# Antibody Fv design against a MoaD family protein from Thermoprotei

Target sequence: MNRSVKVKIKVYMTLPETLGWKEKIIELPRDKSTFRDLLDKLEDIKKIKDDLEKKGWRLIILVNGKHIEFLNGMDTVLNDGDEIAIFPPAAGG

Starting Fv, with each chain numbered sequentially: VH: EVQLLESGGGLEQPGGSLRLSCVVSGFTISNYWMNWVRQAPGKGLEWVAIIAPGEDLTYHADSVKGRFTISRDDSKNTLFLQMNNLRAEDTAVYYCTTTKYTLGYFTYVFWGQGTLVTVSS VL: DIVMTQSPLSLPVSPGEPASISCRSTQSLLFNGKNYLDWYLQKPGQSPQLLIYLASKRASGVPDRFSGSGSGTYFTLKISRVEAEDFGVYYCVQGMDTSSTFGQGTKLEIK

Modelled complex:
């Protein structure tokens, strides 16, 4: 039985320059494997997300191509092998 | 003026290949989600594929996965669809279209005029 | 995947009369107080054009005779008085993720 979940996070467009990385693999304990738990390990993303939301803007966050808001938001449970794609808000439209 | 111009359609045999192009003017595609949507004769609209802005992140409908590949060349402001192992059910008008990402969902805003692909033996 | 079902598939109507088209989804499209359902019109020989977004909001340049309503799994597009330019095929579309699902289309045609 797998006790951990590994997820791949890729950041797109202007985010790699801002963050200094493009892709990470993050391992989470199976009982602490929500998107919220992921962001607790990614303080740079968490800060950008919080700062944007104060201005009324939101990152585009896709879990396997589905926007996180159509899952369970911050409480979305992540599965082993999930791919998370993060884009800056509203670029070009 | 925004314009999306598809080309590359035509008649092909089952098992053959075609490459569709969509040349865009009036905006730069590098920051937009681009799509192919098809319409079989006398039938409704069916989403085929989407490509993320500025990157090679793509998603394809199950009916075409492994056979079709969406791609983009931002330096030429052009979207592509490589269509391999064609089947009769791929016969359709293929539209190039742009989705605007608003409030966490995708709305089609700009559409091309379409290019006809006919697959018959 | 979410299945979108339109009714009727064909709707004969005379100019000047009202028209009503329904759309059902297999899953709720209501999220955070908003319904992620759009309506498109494809006129004969043309590509689709957006009419209604977020279930009830008219796109730029769309006349007041078009209205959208509904919530959750059931949505309606109404035309208060059909005009000559309104004939064509109407599609409801869910856009909740990167893959879109279209209804089958409703052909609005001259009676």
């Amino acid at each position: 039985m797998n006790r951990s979940v590994k997820v791949k996070i890729k950041v797109y467009m202007t985010l790699p320059e801002t963050l200094g990385w493009k892709e990470k693999i993050i391992e989470l304990p199976r009982d602490k494997s929500t998107f919220r738990d992921l962001l607790d390990k990614l303080e740079d993303i968490k800060k950008i997300k919080d700062d944007l939301e104060k201005k009324g803007w939101r990152l585009i966050i896709l879990v396997n191509g589905k926007h996180i808001e159509f899952l369970n938001g911050m409480d979305t449970v992540l599965n082993d092998g999930d791919e998370i794609a993060i884009f800056p808000p509203a670029a070009g439209g | 003026e925004v314009q999306l111009l598809e080309s590359g359609g035509g008649l092909e045999q089952p098992g053959g290949s075609l490459r569709l192009s969509c040349v865009v003017s009036g905006f730069t595609i590098s920051n937009y989600w681009m799509n192919w949507v098809r319409q079989a004769p006398g039938k409704g609209l069916e989403w085929v594929a989407i490509i993320a802005p500025g990157e090679d992140l793509t998603y394809h409908a199950d009916s075409v996965k492994g056979r079709f590949t969406i791609s983009r060349d931002d330096s030429k402001n052009t979207l592509f669809l490589q269509m391999n192992n064609l089947r009769a059910e791929d016969t359709a008008v293929y539209y190039c279209t742009t989705t605007k990402y608003t409030l966490g969902y995708f709305t089609y805003v700009f559409w091309g005029q379409g290019t006809l692909v006919t697959v018959s033996s | 995947d979410i299945v979108m079902t339109q009714s009727p598939l064909s709707l004969p109507v005379s100019p000047g009369e009202p028209a009503s088209i329904s759309c059902r989804s297999t899953q709720s499209l209501l999220f955070n107080g908003k319904n992620y359902l759009d309506w498109y019109l494809q006129k004969p020989g043309q590509s689709p054009q957006l009419l209604i977004y977020l279930a009830s909001k008219r796109a730029s340049g769309v006349p007041d005779r078009f209205s959208g309503s509904g919530s959750g799994t059931y949505f309606t597009l109404k035309i208060s008085r059909v005009e000559a330019e309104d004939f064509g095929v109407y599609y409801c579309v869910q856009g909740m993720d990167t893959s879109s699902t279209f209804g089958q289309g409703t052909k609005l045609e001259i009676k």

All structures and binding outcomes here were computed, and none was measured in an experiment.

Variant 1. Heavy-chain Thr102→Asn changed a CDR-H3 residue that only grazed target Gly93. With this mutation, predicted binding stayed about the same. Asn102 made no lasting target contact, so the threonine's touch had probably contributed little. The starting design remained the template, the best design so far and the basis for the next variant.

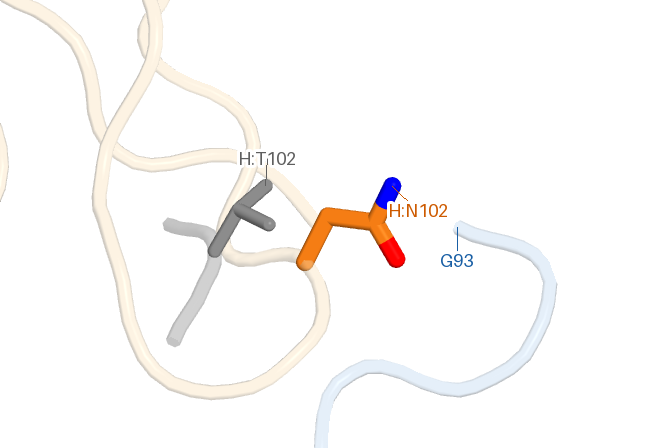
Heavy-chain Thr102→Asn near target Gly93, with the old side chain in gray, the new one in orange and target residues in blue. In every panel, a dashed line is a polar contact in that particular model; some don't hold up in repeat predictions, and the text doesn't count them.

Variant 2. Heavy-chain Tyr101→His + light-chain Thr98→Asp altered a CDR-H3 ring lying against target Ile60 and a CDR-L3 residue hydrogen-bonded to the backbone of target Gly65. The predicted consequence was greatly weakened binding, and the template was kept. The complex could not be modelled reliably. A more polar ring may have suited Ile60 poorly, or a charge may have been unwelcome beside Gly65, but the effects could not be separated.

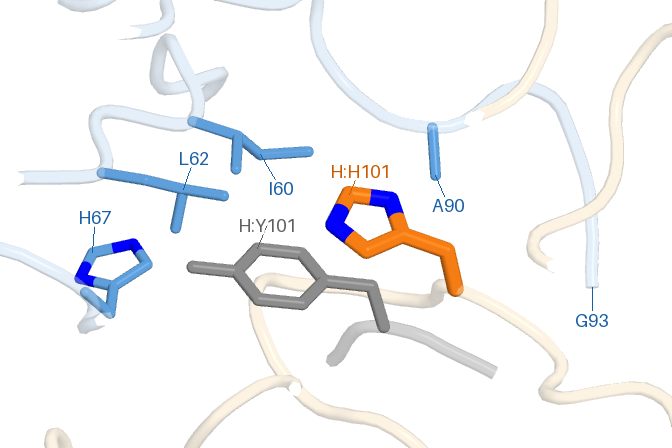
Heavy-chain Tyr101→His with target Ile60, Leu62, His67, Ala90 and Gly93.

Variant 3. Heavy-chain Gly104→Tyr added a large side chain at a CDR-H3 position with no consistent target contact. The variant was predicted to bind much as before and was not adopted. Tyr104 rested against target Arg58, which suggested that there was room here but that bulk alone earned little.

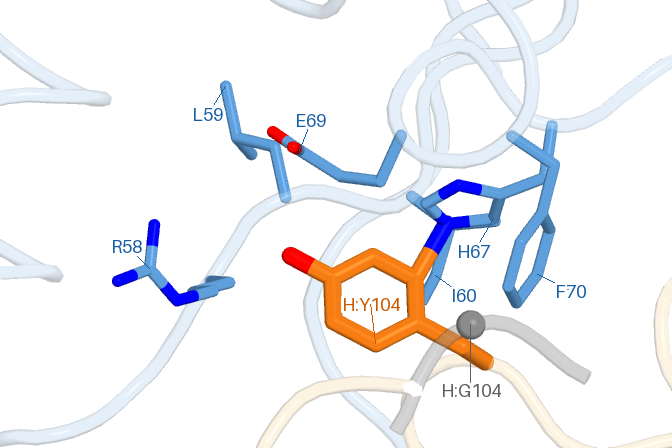
Heavy-chain Gly104→Tyr with target Arg58, Leu59, Ile60, His67, Glu69 and Phe70.

Variant 4. Heavy-chain Leu57→Phe + light-chain Asp97→Glu changed a CDR-H2 residue touching target Tyr12 and Phe87 and a CDR-L3 residue salt-bridged to target Lys66. With both in place, predicted binding was compromised, and the template stood. Phe57 extended its contacts to target Leu62 and Ala85, while Glu97 lost the salt bridge and only brushed Lys66. The longer acid may have cost more than the ring gained, though neither was tested alone.

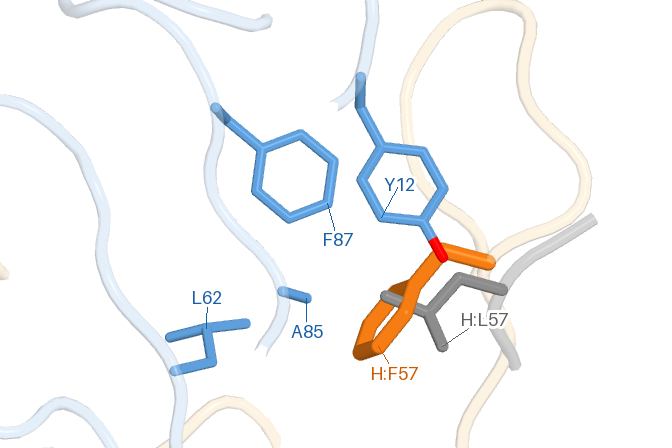
Heavy-chain Leu57→Phe with target Tyr12, Leu62, Ala85 and Phe87.

Variant 5. In heavy-chain Tyr59→Val + light-chain Tyr36→Arg, the first tyrosine, in CDR-H2, had lain against target Asn64 and Gly65 and hydrogen-bonded to the Gly65 backbone. The second, in CDR-L1, had no regular target contact. The modelled result was weaker binding, so the pair was dropped. Val59 kept only the Gly65 packing, and Arg36 found no partner. Heavy-chain Trp33 and Phe106 reached target Ile60 and His67 respectively, while light-chain Phe31 left target Phe70. The lost hydrogen bond was a plausible but unisolated cause.

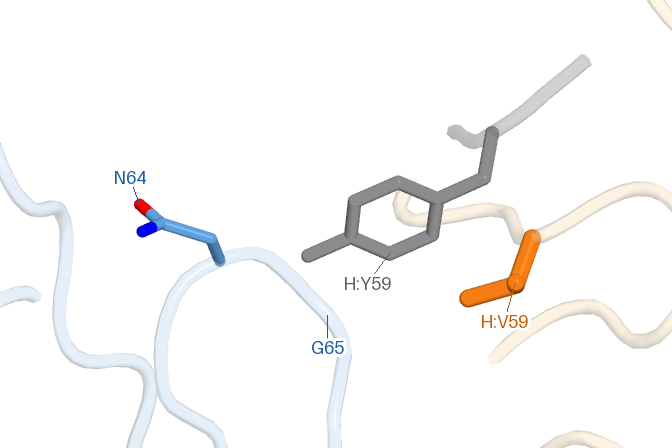
Heavy-chain Tyr59→Val with target Asn64 and Gly65.

Variant 6. Heavy-chain Leu57→Trp replaced the leucine beside target Tyr12 and Phe87, with no other mutation. The Fv was now predicted to bind more readily, and this variant became the template. Trp57 kept those contacts and added target Leu62, Gly65 and Ala85, and heavy-chain Glu55 gained a hydrogen bond to the backbone of target Met13. The broad indole probably covered a largely hydrophobic patch of strands and loops that leucine had only partly filled.

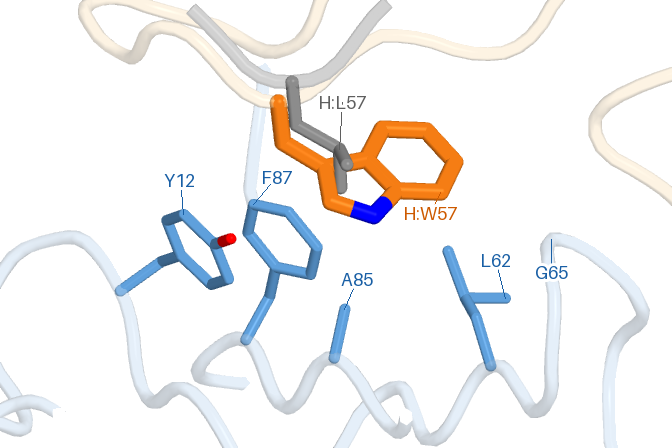
Heavy-chain Leu57→Trp with target Tyr12, Leu62, Gly65, Ala85 and Phe87.

Variant 7. Heavy-chain Trp57→Val put a small branched residue in place of the ring spanning target Tyr12, Leu62, Gly65, Ala85 and Phe87. With valine there, expected binding fell, and Trp57 was retained. Val57 reached only Tyr12 and Phe87. Heavy-chain Tyr59 picked up target Leu62, and light-chain Met96 lost target His67. Hydrophobicity without reach was apparently not enough.

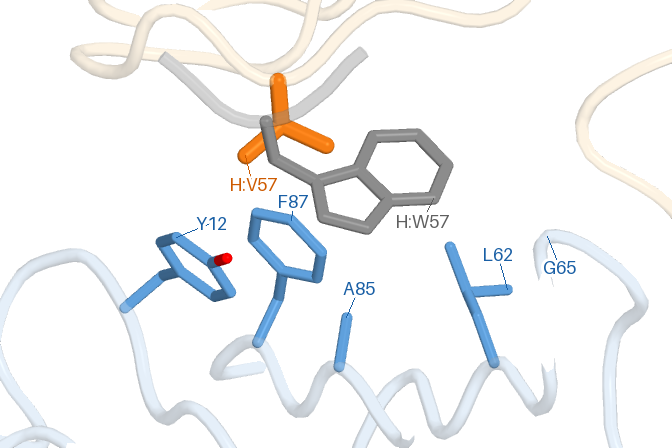
Heavy-chain Trp57→Val with target Tyr12, Leu62, Gly65, Ala85 and Phe87.

Variant 8. Heavy-chain Leu103→Arg + light-chain Phe31→Lys replaced a CDR-H3 leucine with no stable target contact and a CDR-L1 ring lying against target Glu69 and Phe70. The predicted consequence was strengthened binding, and both mutations entered the template. Arg103 made no lasting contact, Lys31 only skimmed target Glu69 and Leu71, and light-chain Met96 lost target His67. These contacts did not explain the gain. Positive charge near Glu69 may have helped, but neither mutation could be credited alone.

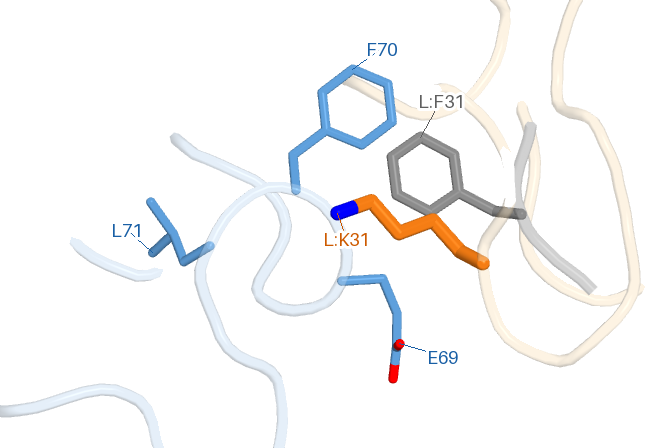
Light-chain Phe31→Lys with target Glu69, Phe70 and Leu71.

Variant 9. Heavy-chain Tyr101→Met + light-chain Asn32→Asp changed the ring on target Ile60 and a CDR-L1 amide hydrogen-bonded to target Glu69. The variant was predicted to bind less readily and was set aside. Met101 touched target Ile60 and Ala90, Asp32 formed a salt bridge with target Arg58 instead, and light-chain Asp1 formed one with target Lys66. However, heavy-chain Trp33 lost its packing with Ile60, as did heavy-chain Glu55 with target Met13. The new ion pairs apparently did not repay those losses, and the responsible mutation was unclear.

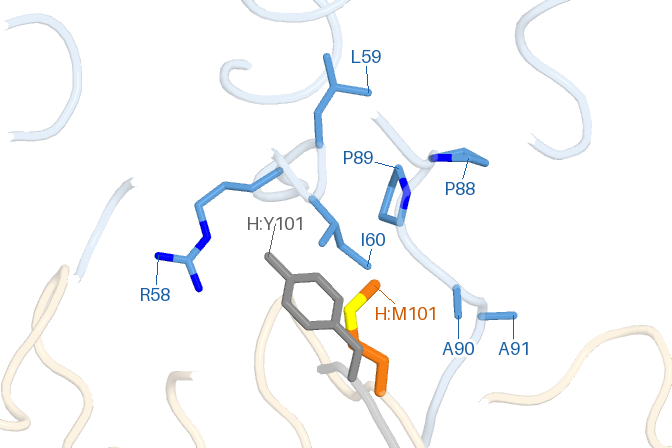
Heavy-chain Tyr101→Met with target Arg58, Ile60, Pro89, Ala90 and Ala91.

Variant 10. Heavy-chain Tyr101→Phe removed the hydroxyl from the ring resting on target Ile60. Without it, predicted binding was essentially unchanged, and the template kept its tyrosine. Phe101 held on to Ile60 and also met target His67. The hydroxyl therefore seemed dispensable, with the nonpolar ring doing the work.

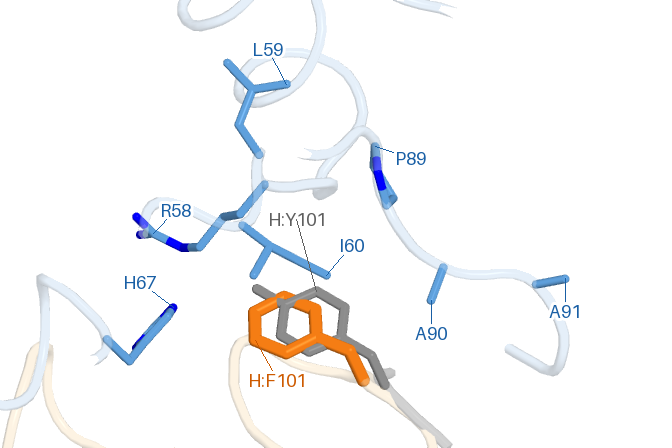
Heavy-chain Tyr101→Phe with target Arg58, Ile60, His67, Pro89 and Ala90.

Variant 11. Heavy-chain Trp33→Val shrank a CDR-H1 residue that touched target Ile60, Phe87 and Ala91 and hydrogen-bonded to the Ala91 backbone. The computed result was severely weakened binding, and the mutation was discarded. No dependable binding arrangement emerged. Valine could offer neither the indole's wide surface nor its hydrogen-bond donor, so the Fv had probably lost a central anchor.

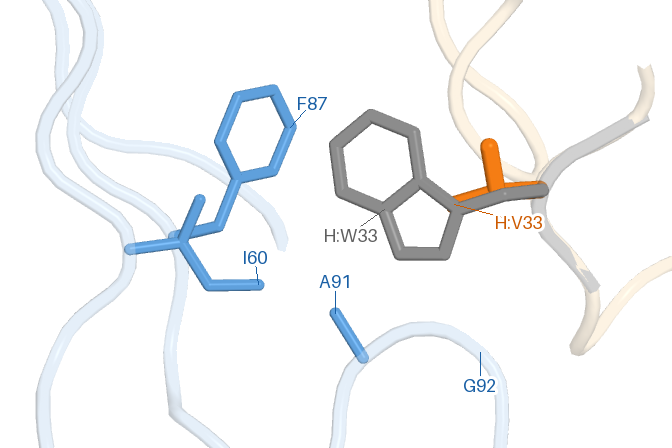
Heavy-chain Trp33→Val, laid onto the template's pose, with target Ile60, Phe87, Ala91 and Gly92.

Variant 12. Heavy-chain Glu55→Phe replaced a CDR-H2 acid that lay against target Tyr12 and Met13 and hydrogen-bonded to the Met13 backbone. This Fv was predicted to bind far less readily, so Glu55 stayed. Phe55 touched the same residues but could not form the bond, and light-chain Gln94 lost contact with target Phe70. Despite its hydrophobic side chains, this target loop seemed to need a polar partner for its backbone.

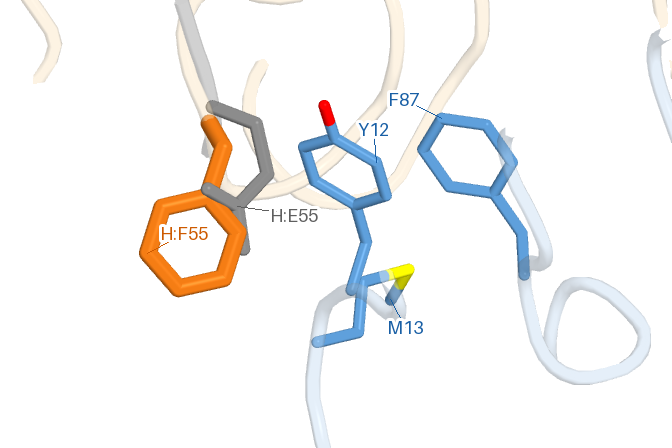
Heavy-chain Glu55→Phe with target Tyr12, Met13 and Phe87.

Variant 13. Heavy-chain Ala52→Phe enlarged a small CDR-H2 residue sitting against target Phe87. With the ring in place, predicted binding dropped sharply, and the template was unchanged. The Fv could not be placed on the target with any certainty. Heavy-chain Trp33 and Trp57 already flanked Phe87 in the template, probably leaving room for little more than a methyl group.

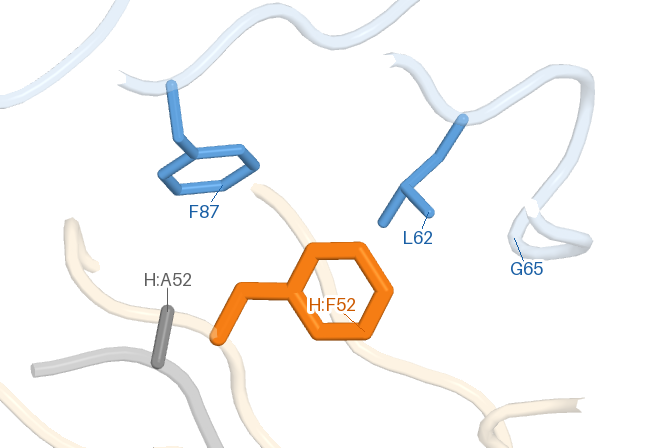
Heavy-chain Ala52→Phe with target Leu62, Gly65 and Phe87.

Variant 14. Heavy-chain Pro53→Gln + heavy-chain Tyr59→Arg changed a CDR-H2 proline touching target Met13 and Ala91 and the tyrosine on target Gly65. The predicted consequence was weakened binding, and neither was carried forward. Gln53 kept only Met13, while Arg59 kept Gly65 and hydrogen-bonded to the backbone of target Asn64. The Fv shifted: heavy-chain Trp33, Lys100 and Tyr101 gained target Leu62, Gly93 and His67 respectively, while light-chain Ile2 and Gln94 lost target Phe70 and light-chain Met96 lost target Glu69. Either mutation might have caused the shift, which seemingly loosened the light chain's hold.

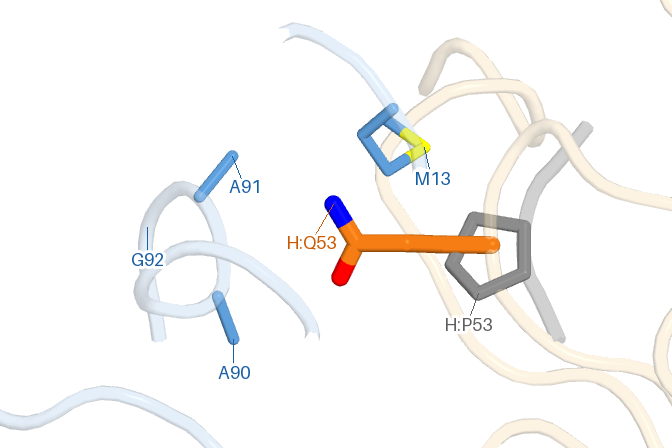
Heavy-chain Pro53→Gln with target Met13, Ala90, Ala91 and Gly92.

Variant 15. Heavy-chain Trp57→Leu restored the starting residue in place of the indole covering target Tyr12, Leu62, Gly65, Ala85 and Phe87. The variant was predicted to bind less readily, and tryptophan was kept. Leu57 touched only Tyr12 and Phe87. Heavy-chain Tyr59 took up Leu62, but heavy-chain Glu55 lost both its packing and its hydrogen bond with target Met13. This mirrored variant 6 and suggested that Trp57 also helped to seat the neighbouring part of CDR-H2.

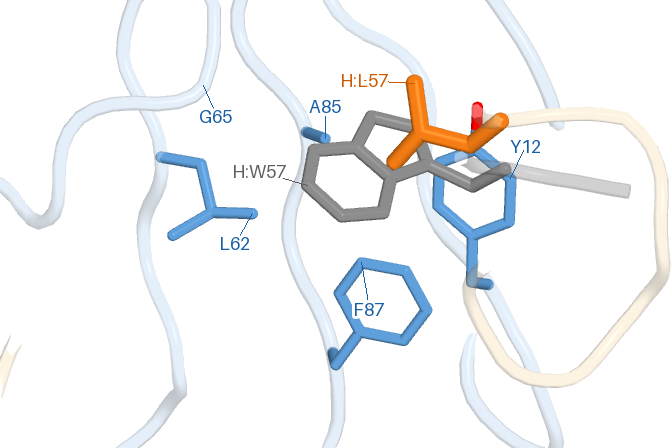
Heavy-chain Trp57→Leu with target Tyr12, Leu62, Gly65, Ala85 and Phe87.

Variant 16. Heavy-chain Asn31→His changed a CDR-H1 residue in light contact with target Gly92 and Gly93 at the C terminus. With histidine there, expected binding was about level, and the template stood. His31 formed a hydrogen bond with Gly93 through the backbones of both residues. Such a bond needs no particular side chain, and the glycine tail was probably too flexible to contribute much.

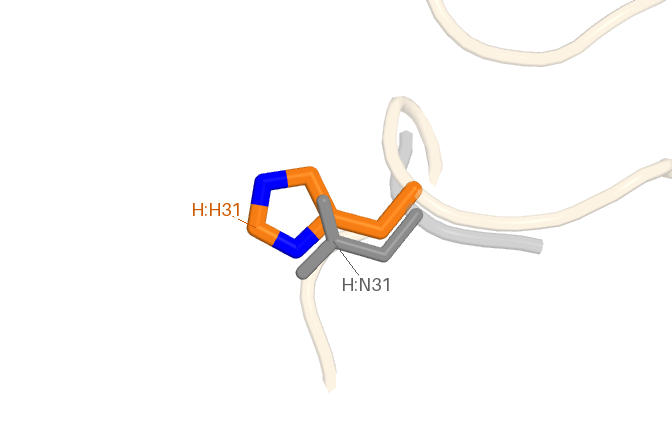
Heavy-chain Asn31→His, with no target residue near enough to be drawn.

Variant 17. Heavy-chain Ala52→Ile + heavy-chain Phe106→Pro altered the alanine against target Phe87 and a CDR-H3 ring that grazed target Ile60 and His67. The modelled consequence was much weaker binding, and the pair was rejected. No trustworthy complex was obtained. Crowding at position 52 would agree with variant 13, although proline could also have distorted CDR-H3.

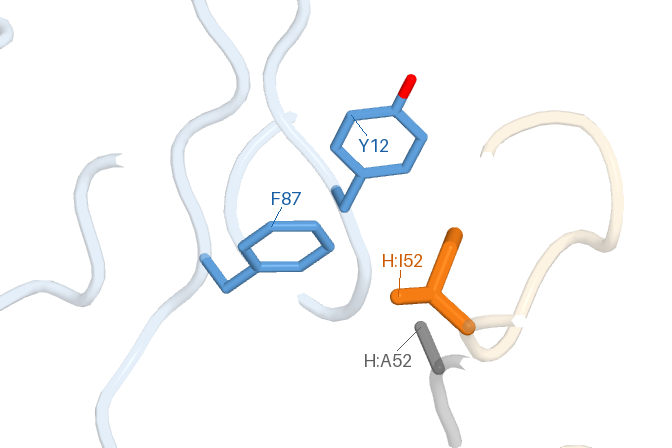
Heavy-chain Ala52→Ile with target Tyr12 and Phe87.

Variant 18. Heavy-chain Gly104→Asn added a small amide to a CDR-H3 position that by now lightly touched target Arg58 and His67. The Fv was predicted to bind more readily, and the variant became the template. Asn104 hydrogen-bonded to the backbones of target Gly56 and Arg58 and nestled against target Trp57 and Arg58. Tyrosine had made no such bonds on the earlier template, so a short polar group matched to this loop's backbone was the likely advantage.

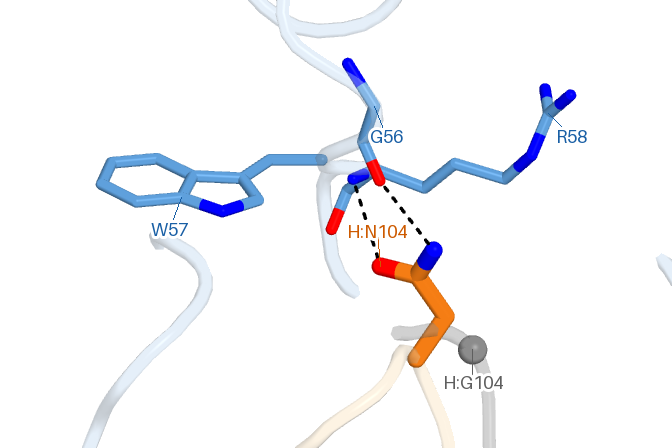
Heavy-chain Gly104→Asn with target Gly56, Trp57 and Arg58.

Variant 18 was the best design overall, carrying heavy-chain Leu57→Trp + Leu103→Arg + Gly104→Asn and light-chain Phe31→Lys. Its interface was modelled with confidence, and its predicted binding was far better than that of the starting Fv.

Final sequence: VH: EVQLLESGGGLEQPGGSLRLSCVVSGFTISNYWMNWVRQAPGKGLEWVAIIAPGEDWTYHADSVKGRFTISRDDSKNTLFLQMNNLRAEDTAVYYCTTTKYTRNYFTYVFWGQGTLVTVSS VL: DIVMTQSPLSLPVSPGEPASISCRSTQSLLKNGKNYLDWYLQKPGQSPQLLIYLASKRASGVPDRFSGSGSGTYFTLKISRVEAEDFGVYYCVQGMDTSSTFGQGTKLEIK

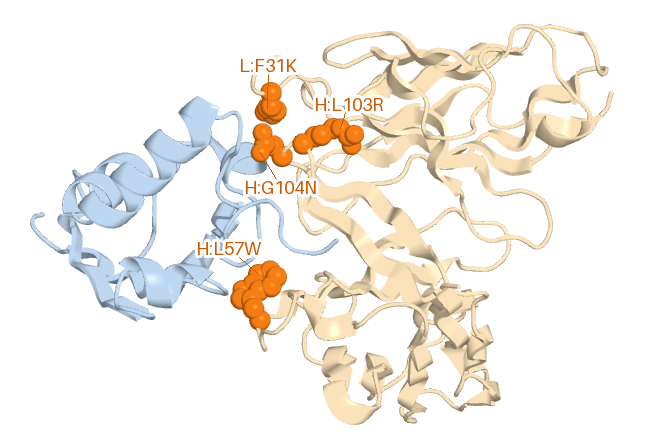
The whole final complex, with the target in pale blue, the Fv in pale orange and side chains that differ from the start as orange spheres.

The predictions favored broad aromatic cover of the target's hydrophobic strand residues Ile60, Leu62, Ala85 and Phe87. Tryptophans at heavy-chain 33 and 57 supplied most of it, with a small alanine at heavy-chain 52 against Phe87 and either tyrosine or phenylalanine at heavy-chain 101 against Ile60.

Around that core, the models favored polar side chains that met target loop backbones: heavy-chain Glu55 at Met13, heavy-chain Asn104 at Gly56 and Arg58, and light-chain Thr98 at Gly65. Light-chain Asp97 paired with target Lys66. The evidence for keeping Thr98 and Asp97, like that for heavy-chain Pro53 and Tyr59, came only from combined mutations. Heavy-chain Arg103 and light-chain Lys31 were favored as a pair, for no clear structural reason.

The predictions argued against small aliphatic replacements for either tryptophan, bulk at heavy-chain 52, and exchanging the hydrogen bond of heavy-chain Glu55 for a nonpolar ring. Substitutions at heavy-chain 31 and 102, near the target's glycine tail, made little predicted difference.